Reshaping a nanobody against an ANR family regulator

Our target is an ANR family transcriptional regulator from Aeromonas, and the sequence we use may be just one domain of it.

Target sequence: MRKPFNPKGFAALSQRAIRHEENGEWLKGAQVWKLAIRAAKTSSEWFTANARRDFCLRNIPTVSTTQQEAV

The site is almost entirely helical. It offers the aromatic side chains of W46, F47 and F55, the small A51, and polar or charged groups at S43, N50, R52, D54 and R58, with E21, E22 and W26 nearby on another helical stretch. The binder is a nanobody of 119 residues, numbered sequentially along the chain instead of by an antibody convention.

Starting nanobody: QVQLVESGGGLVQPGGSLRLSCAASGSISSLNAVGWYRQAPGEQRESVASMFASGITNYADSVKGRFTISRDNAKNTVALQMNSLKPEDTAVYYCHAIRLRVGGWTLYWGQGTQVTVSS

Predicted complex (target, then binder):
């Protein structure tokens, strides 16, 4: 049975988020992974999307995250 | 290369407790997520508990309030504390993890440990 393409479905959102990762667009990737998490229908999809969102967020340069602390 | 080895399974009475441990041969701090799955005979594997690098955790509805996932980076282990065990918790429990890279990932699975909840 053929299913219509769903641009808001998990597969489409995952592909968009991965493109952002490949382009180094970490904030955009994290934002799209958040949408993918909400679209996930299985625990495996949920697990992967959350791990990838966390991966994106940890790769964003920030003053508090990437700056060496003065001690 | 990360290898995962589970321990702590066994036979326990309903209402009892067990603590599962998953020892990693590589650094668990390099893993993007860790967790526990279980599989009863004739069933598909189901997620039980997950922990992400951020510290966020998630649990299956059937185990919320009874199970707690934790990580000990110094011991390089992941644990699952299982309280108020029920016969329906009987399964093989697997430690698993994912390491992410741009454009790819690697999944790691342990060999599994049997948990049996019976009188």
């Amino acid at each position: 049975m053929r299913k219509p393409f769903n641009p808001k479905g998990f597969a489409a959102l995952s592909q968009r988020a991965i493109r952002h990762e490949e382009n180094g667009e970490w904030l955009k990737g994290a934002q799209v992974w958040k949408l993918a998490i909400r679209a996930a229908k299985t625990s495996s999809e949920w697990f992967t999307a959350n791990a990838r969102r966390d991966f994106c967020l940890r790769n964003i340069p920030t003053v508090s995250t990437t700056q060496q602390e003065a001690v | 290369q990360v290898q995962l080895v589970e321990s702590g399974g066994g036979l326990v009475q309903p209402g009892g407790s067990l603590r599962l441990s998953c020892a990693a041969s590589g650094s668990i701090s390099s893993l993007n997520a860790v967790g526990w799955y279980r599989q009863a005979p004739g069933e598909q594997r189901e997620s039980v508990a997950s922990m992400f690098a951020s510290g966020i955790t998630n649990y299956a509805d059937s185990v919320k309030g009874r199970f707690t996932i934790s990580r000990d980076n110094a011991k390089n282990t992941v644990a699952l504390q299982m309280n108020s065990l029920k016969p329906e918790d009987t399964a093989v429990y697997y430690c698993h993890a994912i390491r992410l890279r741009v454009g790819g990932w690697t999944l790691y699975w342990g060999q599994g440990t049997q948990v049996t909840v019976s009188s």

Every structure and outcome here is a computed prediction, and none comes from an experiment.

At the outset, the nanobody's A33, S50, H96 and I98 gather around the target's F47. In CDR2, F52 lies across the target's W46, F47, N50 and A51, while S54 hydrogen bonds to its D54. In CDR3, L100 and V102 rest against the target's F55, and backbone groups bond to its R52. Each replacement is made in the nanobody, and each mutant is compared with the best design so far.

We begin with N32->L + R101->K, which is predicted to bind far more weakly. N32 in CDR1 only grazes the target's D54 and F55, and R101 in CDR3 bonds through its backbone to the target's R52. The mutant has no reliable pose. Lysine keeps both the charge and the backbone, so the old contacts offer little explanation, and neither replacement can be singled out.

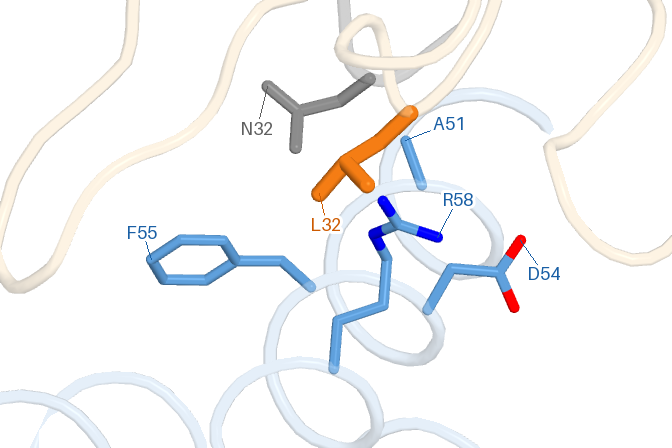
N32->L beside the target's D54 and F55, with the old side chain in gray, the new one in orange and target residues in blue. In every panel, a dashed line is a polar contact in that particular model; some don't hold up in repeat predictions, and the text doesn't count them.

A53->H + H96->F also gives a large predicted loss. Originally, A53 rests against the target's R58 and H96 against its F47. Both new side chains are bigger and could crowd those contacts, but the model cannot place this mutant with confidence, so that remains a guess.

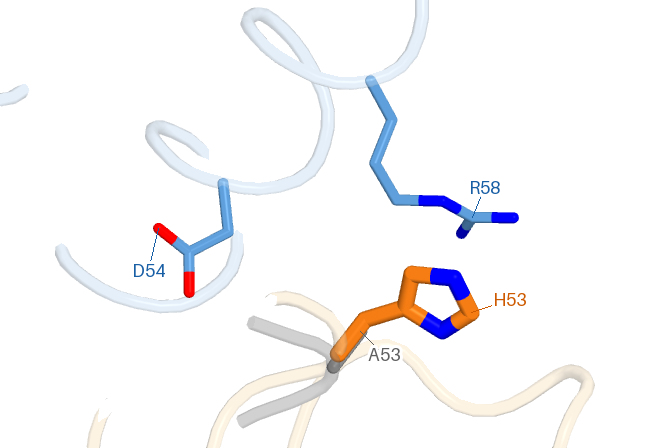
A53->H with the target's D54 and R58.

With S54->R + L100->K, the modelled interaction gets much weaker. S54 bonds to the target's D54 through both backbone and side chain, and L100 lies against the target's A51, R52 and F55. No dependable pose emerges afterwards. A lysine so near the target's arginine may be repelled, though the serine could matter just as much.

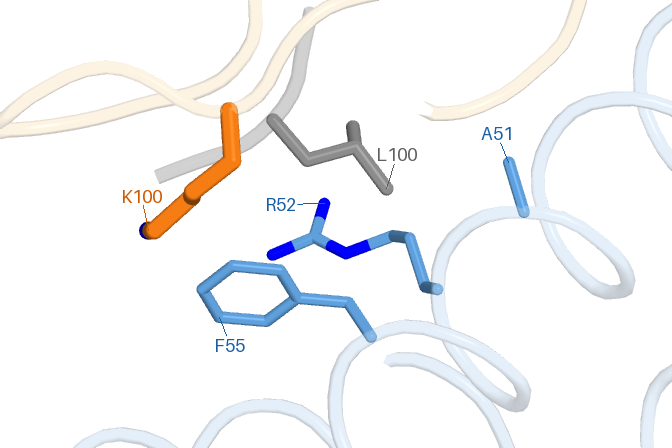
L100->K among the target's A51, R52 and F55.

I98->V is predicted to be harmful. This CDR3 residue touches the target's F47 both before and after. Valine is one carbon smaller than isoleucine, so it probably covers the ring less fully. A contact can survive and still be worth less.

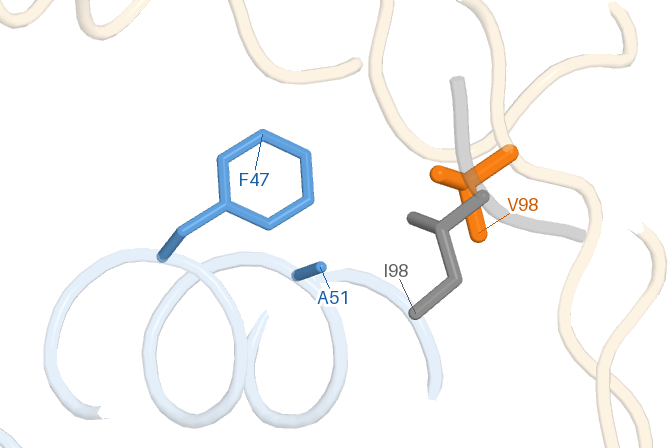
I98->V next to the target's F47 and A51.

S54->K, on its own, is computed to be very unfavorable. Lysine near the target's D54 might suggest a salt bridge, yet the serine's hydrogen bonds give way to a complex with no trustworthy pose. The likely lesson is that a short hydroxyl fits here in a way a long, charged chain cannot.

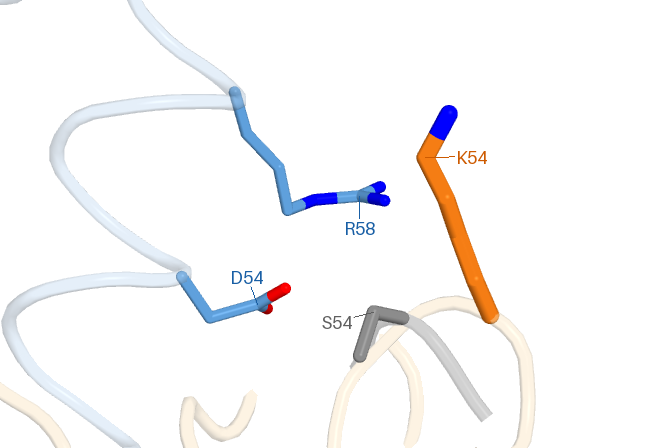
S54->K near the target's D54 and R58, with the mutant laid onto the earlier design's pose.

W105->E is predicted to bind far more tightly. The tryptophan in CDR3 hardly reaches the target's R52, whereas glutamate forms a salt bridge with it. That arginine already bonds to the loop's backbone at R101 and G104, so a negative charge plausibly helps fasten the loop around it. We carry E105 forward in the best design so far.

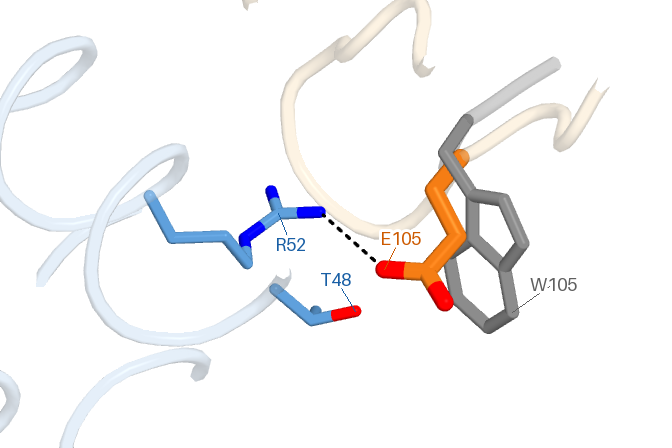
W105->E with the target's T48 and R52.

G35->R + R101->Y brings a large predicted loss. G35 sits at the fringe of the target's F47, where an arginine may simply have no room. R101 supplies a backbone bond to the target's R52, but without a credible pose we cannot tell whether tyrosine keeps it, or which replacement is responsible.

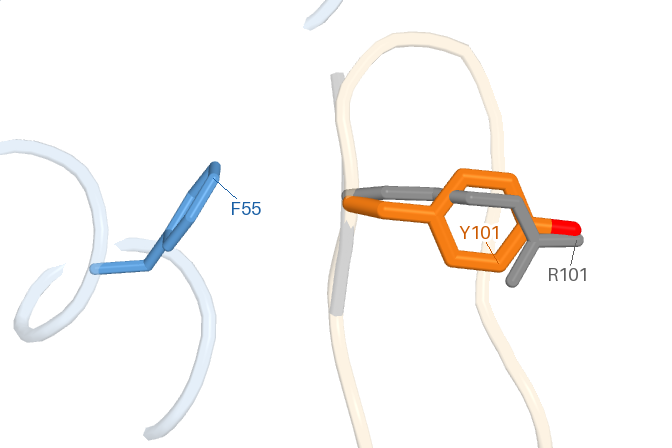
R101->Y near the target's F55, with the mutant laid onto the earlier design's pose.

For F52->A + G104->P, the modelled interaction gets weaker. Alanine gives up the phenylalanine's spread over the target's W46, F47, N50 and A51, touching only D54. Proline, which has no backbone NH and restricts the loop, loses the glycine's bond to the target's R52. The nanobody's V102 also leaves the target's F55. Its framework does gain contacts, Y37 with the target's F47 and S47 with the target's S43, but apparently too little to compensate.

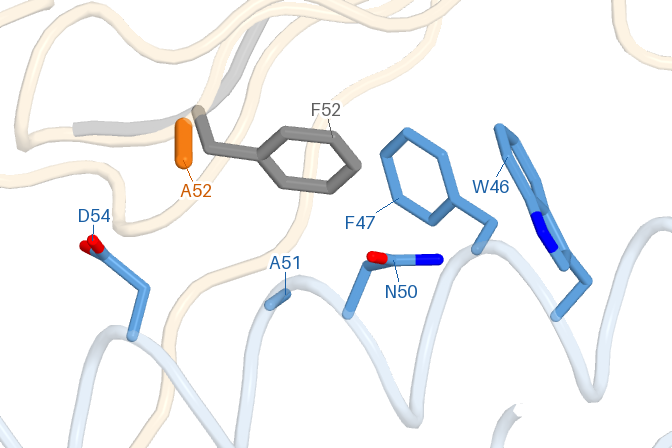
F52->A beside the target's W46, F47, N50, A51 and D54.

F52->L + Y59->L is computed to be favorable. Leucine at 52 keeps the target's N50 and A51, releases W46 and F47, and adds D54. Position 59 has no lasting contact with the target as either residue. Again the framework's Y37 meets the target's F47, and its S47 makes a backbone hydrogen bond to the target's S43. Perhaps removing the ring at 52 lets the framework settle closer, while leucine preserves packing that alanine cannot. The two replacements are not separated, and both go forward.

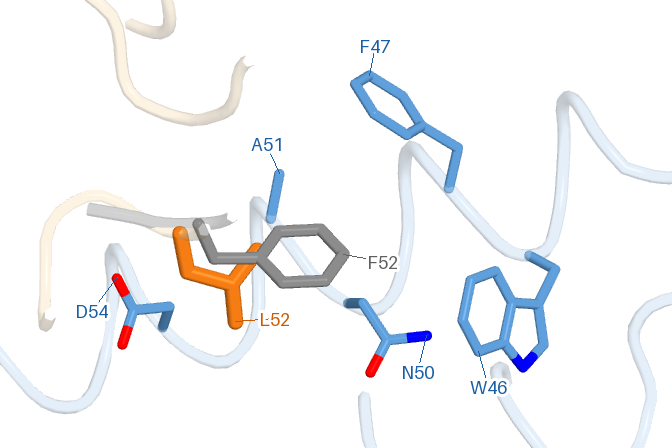
F52->L beside the target's W46, F47, N50, A51 and D54.

A53->L is predicted to be harmless, with no real gain either. By now the alanine both touches the target's R58 and makes a backbone bond to its D54. Leucine keeps the first contact and loses the second, so any extra packing may just offset the missing bond. We keep alanine.

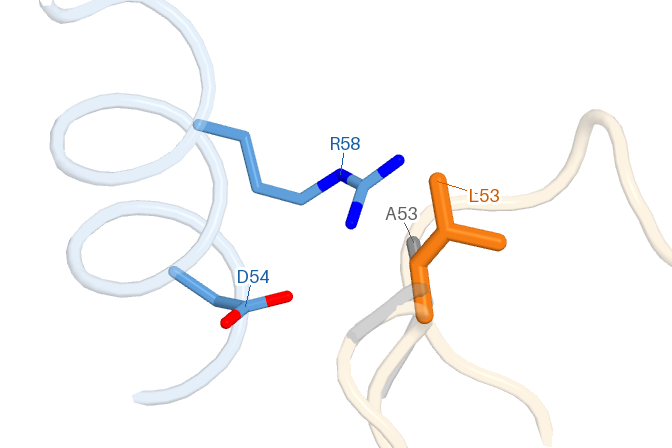
A53->L with the target's D54 and R58.

L52->A + N58->D is predicted to bind much more weakly. Shortening residue 52 drops the target's N50 and A51, leaving only D54. At 58, aspartate still lies against the target's W46, as asparagine did. Lost packing and a charge pressed against an aromatic face could both contribute.

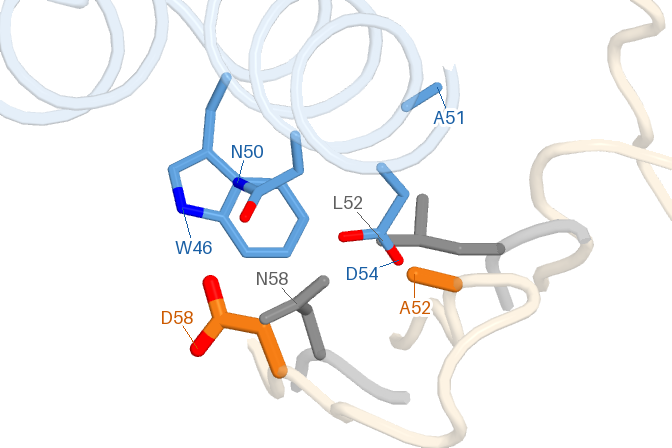
L52->A + N58->D with the target's W46, N50, A51 and D54.

S54->L is computed to be strongly unfavorable. Leucine still touches the target's D54, but the hydrogen bonds are gone, leaving a greasy group against a carboxylate. Farther away, the framework's Y37 and S47 lose their hold on the target's S43 and F47. This suggests the serine helps set the position of the whole nanobody.

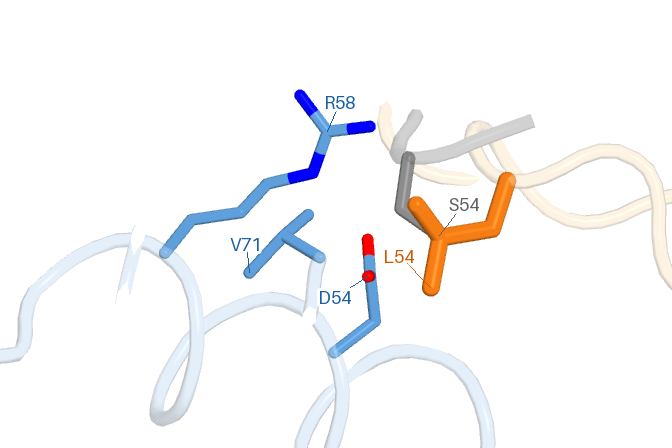
S54->L near the target's D54, R58 and V71.

N58->L gives a predicted gain. Asparagine touches the target's W46, and leucine touches both W46 and N50. A nonpolar side chain probably suits the tryptophan's face better than an amide or a carboxylate does. The gain comes even though the nanobody's L52 lets go of N50 and its Y37 loses a hydrogen bond to the backbone of the target's S43. L58 joins the best design so far.

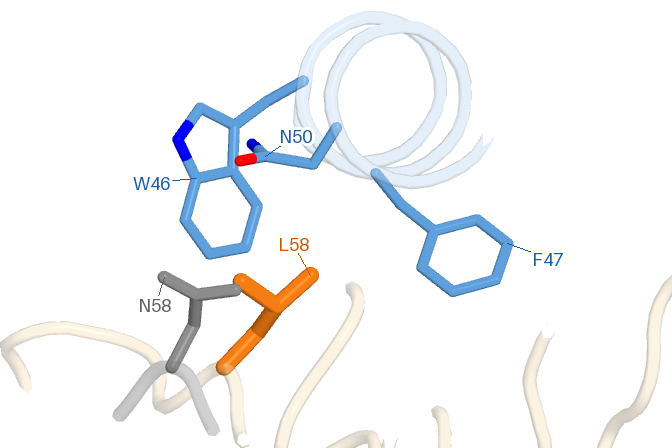
N58->L with the target's W46, F47 and N50.

With A33->M + L52->Y, the modelled interaction gets far weaker. The nanobody also adopts a different pose. Residue 33 moves from the target's F47 to its I18 and R52. Residue 52 leaves the target's A51 and D54 for I18, E21 and E22, and hydrogen bonds to E21 and R52. The larger side chains may not fit the original arrangement, and the new contacts do not appear to make up for losing it.

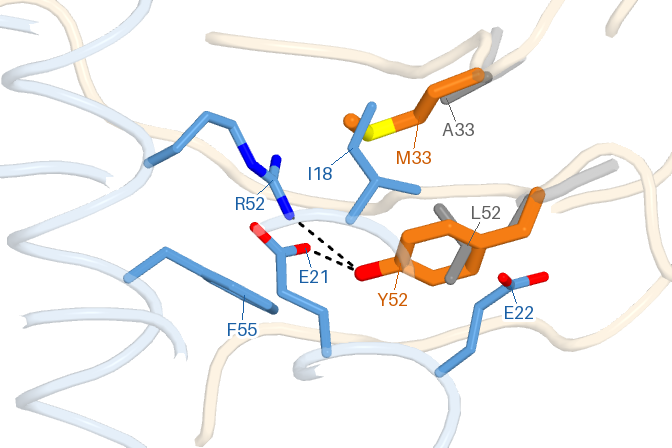
L52->Y + A33->M with the target's I18, E21, E22 and R52, and the old binder laid onto the new pose.

S54->Q + I98->M is predicted to be very harmful. Glutamine can form hydrogen bonds, yet it leaves the target's D54 and merely brushes R58. Methionine stays on the target's F47, as isoleucine did, and the nanobody's S47 gains some packing against the target's S43. Given the other mutants at 54, losing serine is the likelier cause, although methionine may contribute.

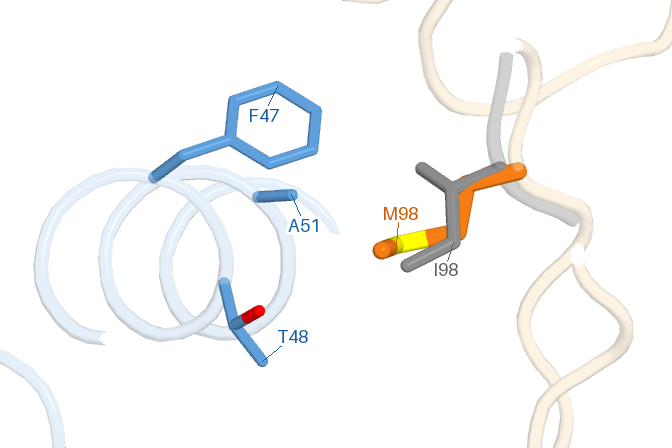
I98->M next to the target's F47, T48 and A51.

L52->I + L100->Q produces a large predicted loss. Isoleucine adds the target's F47 and N50 to the leucine's A51 and D54, and the nanobody's I56 and L58 pick up contacts too. Glutamine keeps the same neighbors as L100, the target's A51, R52 and F55, but brings a polar amide to a largely nonpolar patch. Meanwhile the nanobody loses Y37's packing on F47, S47's bond to S43 and S54's backbone bond to D54. Either replacement may be responsible, and the added packing does not rescue the mutant.

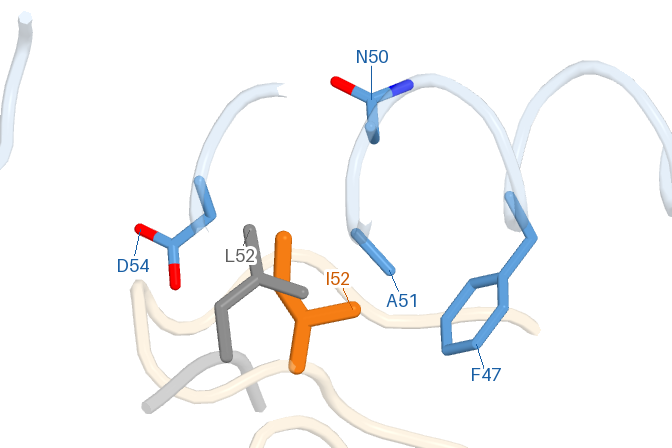
L52->I with the target's F47, N50, A51 and D54.

The best design overall carries F52->L + N58->L + Y59->L + W105->E. It is predicted to bind far more tightly than the starting nanobody, and its interface is modelled with confidence.

Final nanobody: QVQLVESGGGLVQPGGSLRLSCAASGSISSLNAVGWYRQAPGEQRESVASMLASGITLLADSVKGRFTISRDNAKNTVALQMNSLKPEDTAVYYCHAIRLRVGGETLYWGQGTQVTVSS

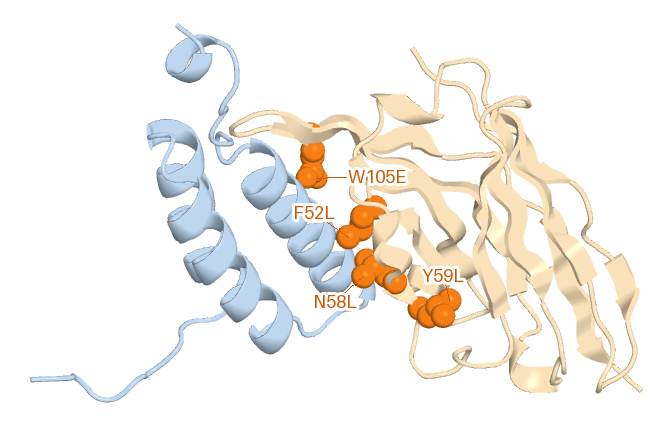
The final complex, with the target in pale blue, the nanobody in pale orange and the side chains that differ from the start as orange spheres.

So what does this target want? The predictions favor glutamate at nanobody position 105, pairing with the target's R52 alongside the backbone bonds from 101 and 104. They favor a small hydrogen-bonding serine at 54, facing the target's D54. They also favor well-fitted packing: leucine at 58 on the target's W46, leucine at 52 on its A51, leucine at 100 beside its F55, and isoleucine at 98 on its F47, which the nanobody's A33, Y37, S50 and H96 also surround. Position 53 accepts alanine or leucine.

The predictions argue against longer side chains at 54, whether charged, polar or greasy, and against trimming 98 to valine. More tentatively, because these came in pairs, they disfavor alanine or tyrosine at 52, bulk at 33 or 35, aspartate at 58, polar groups at 100 and proline at 104.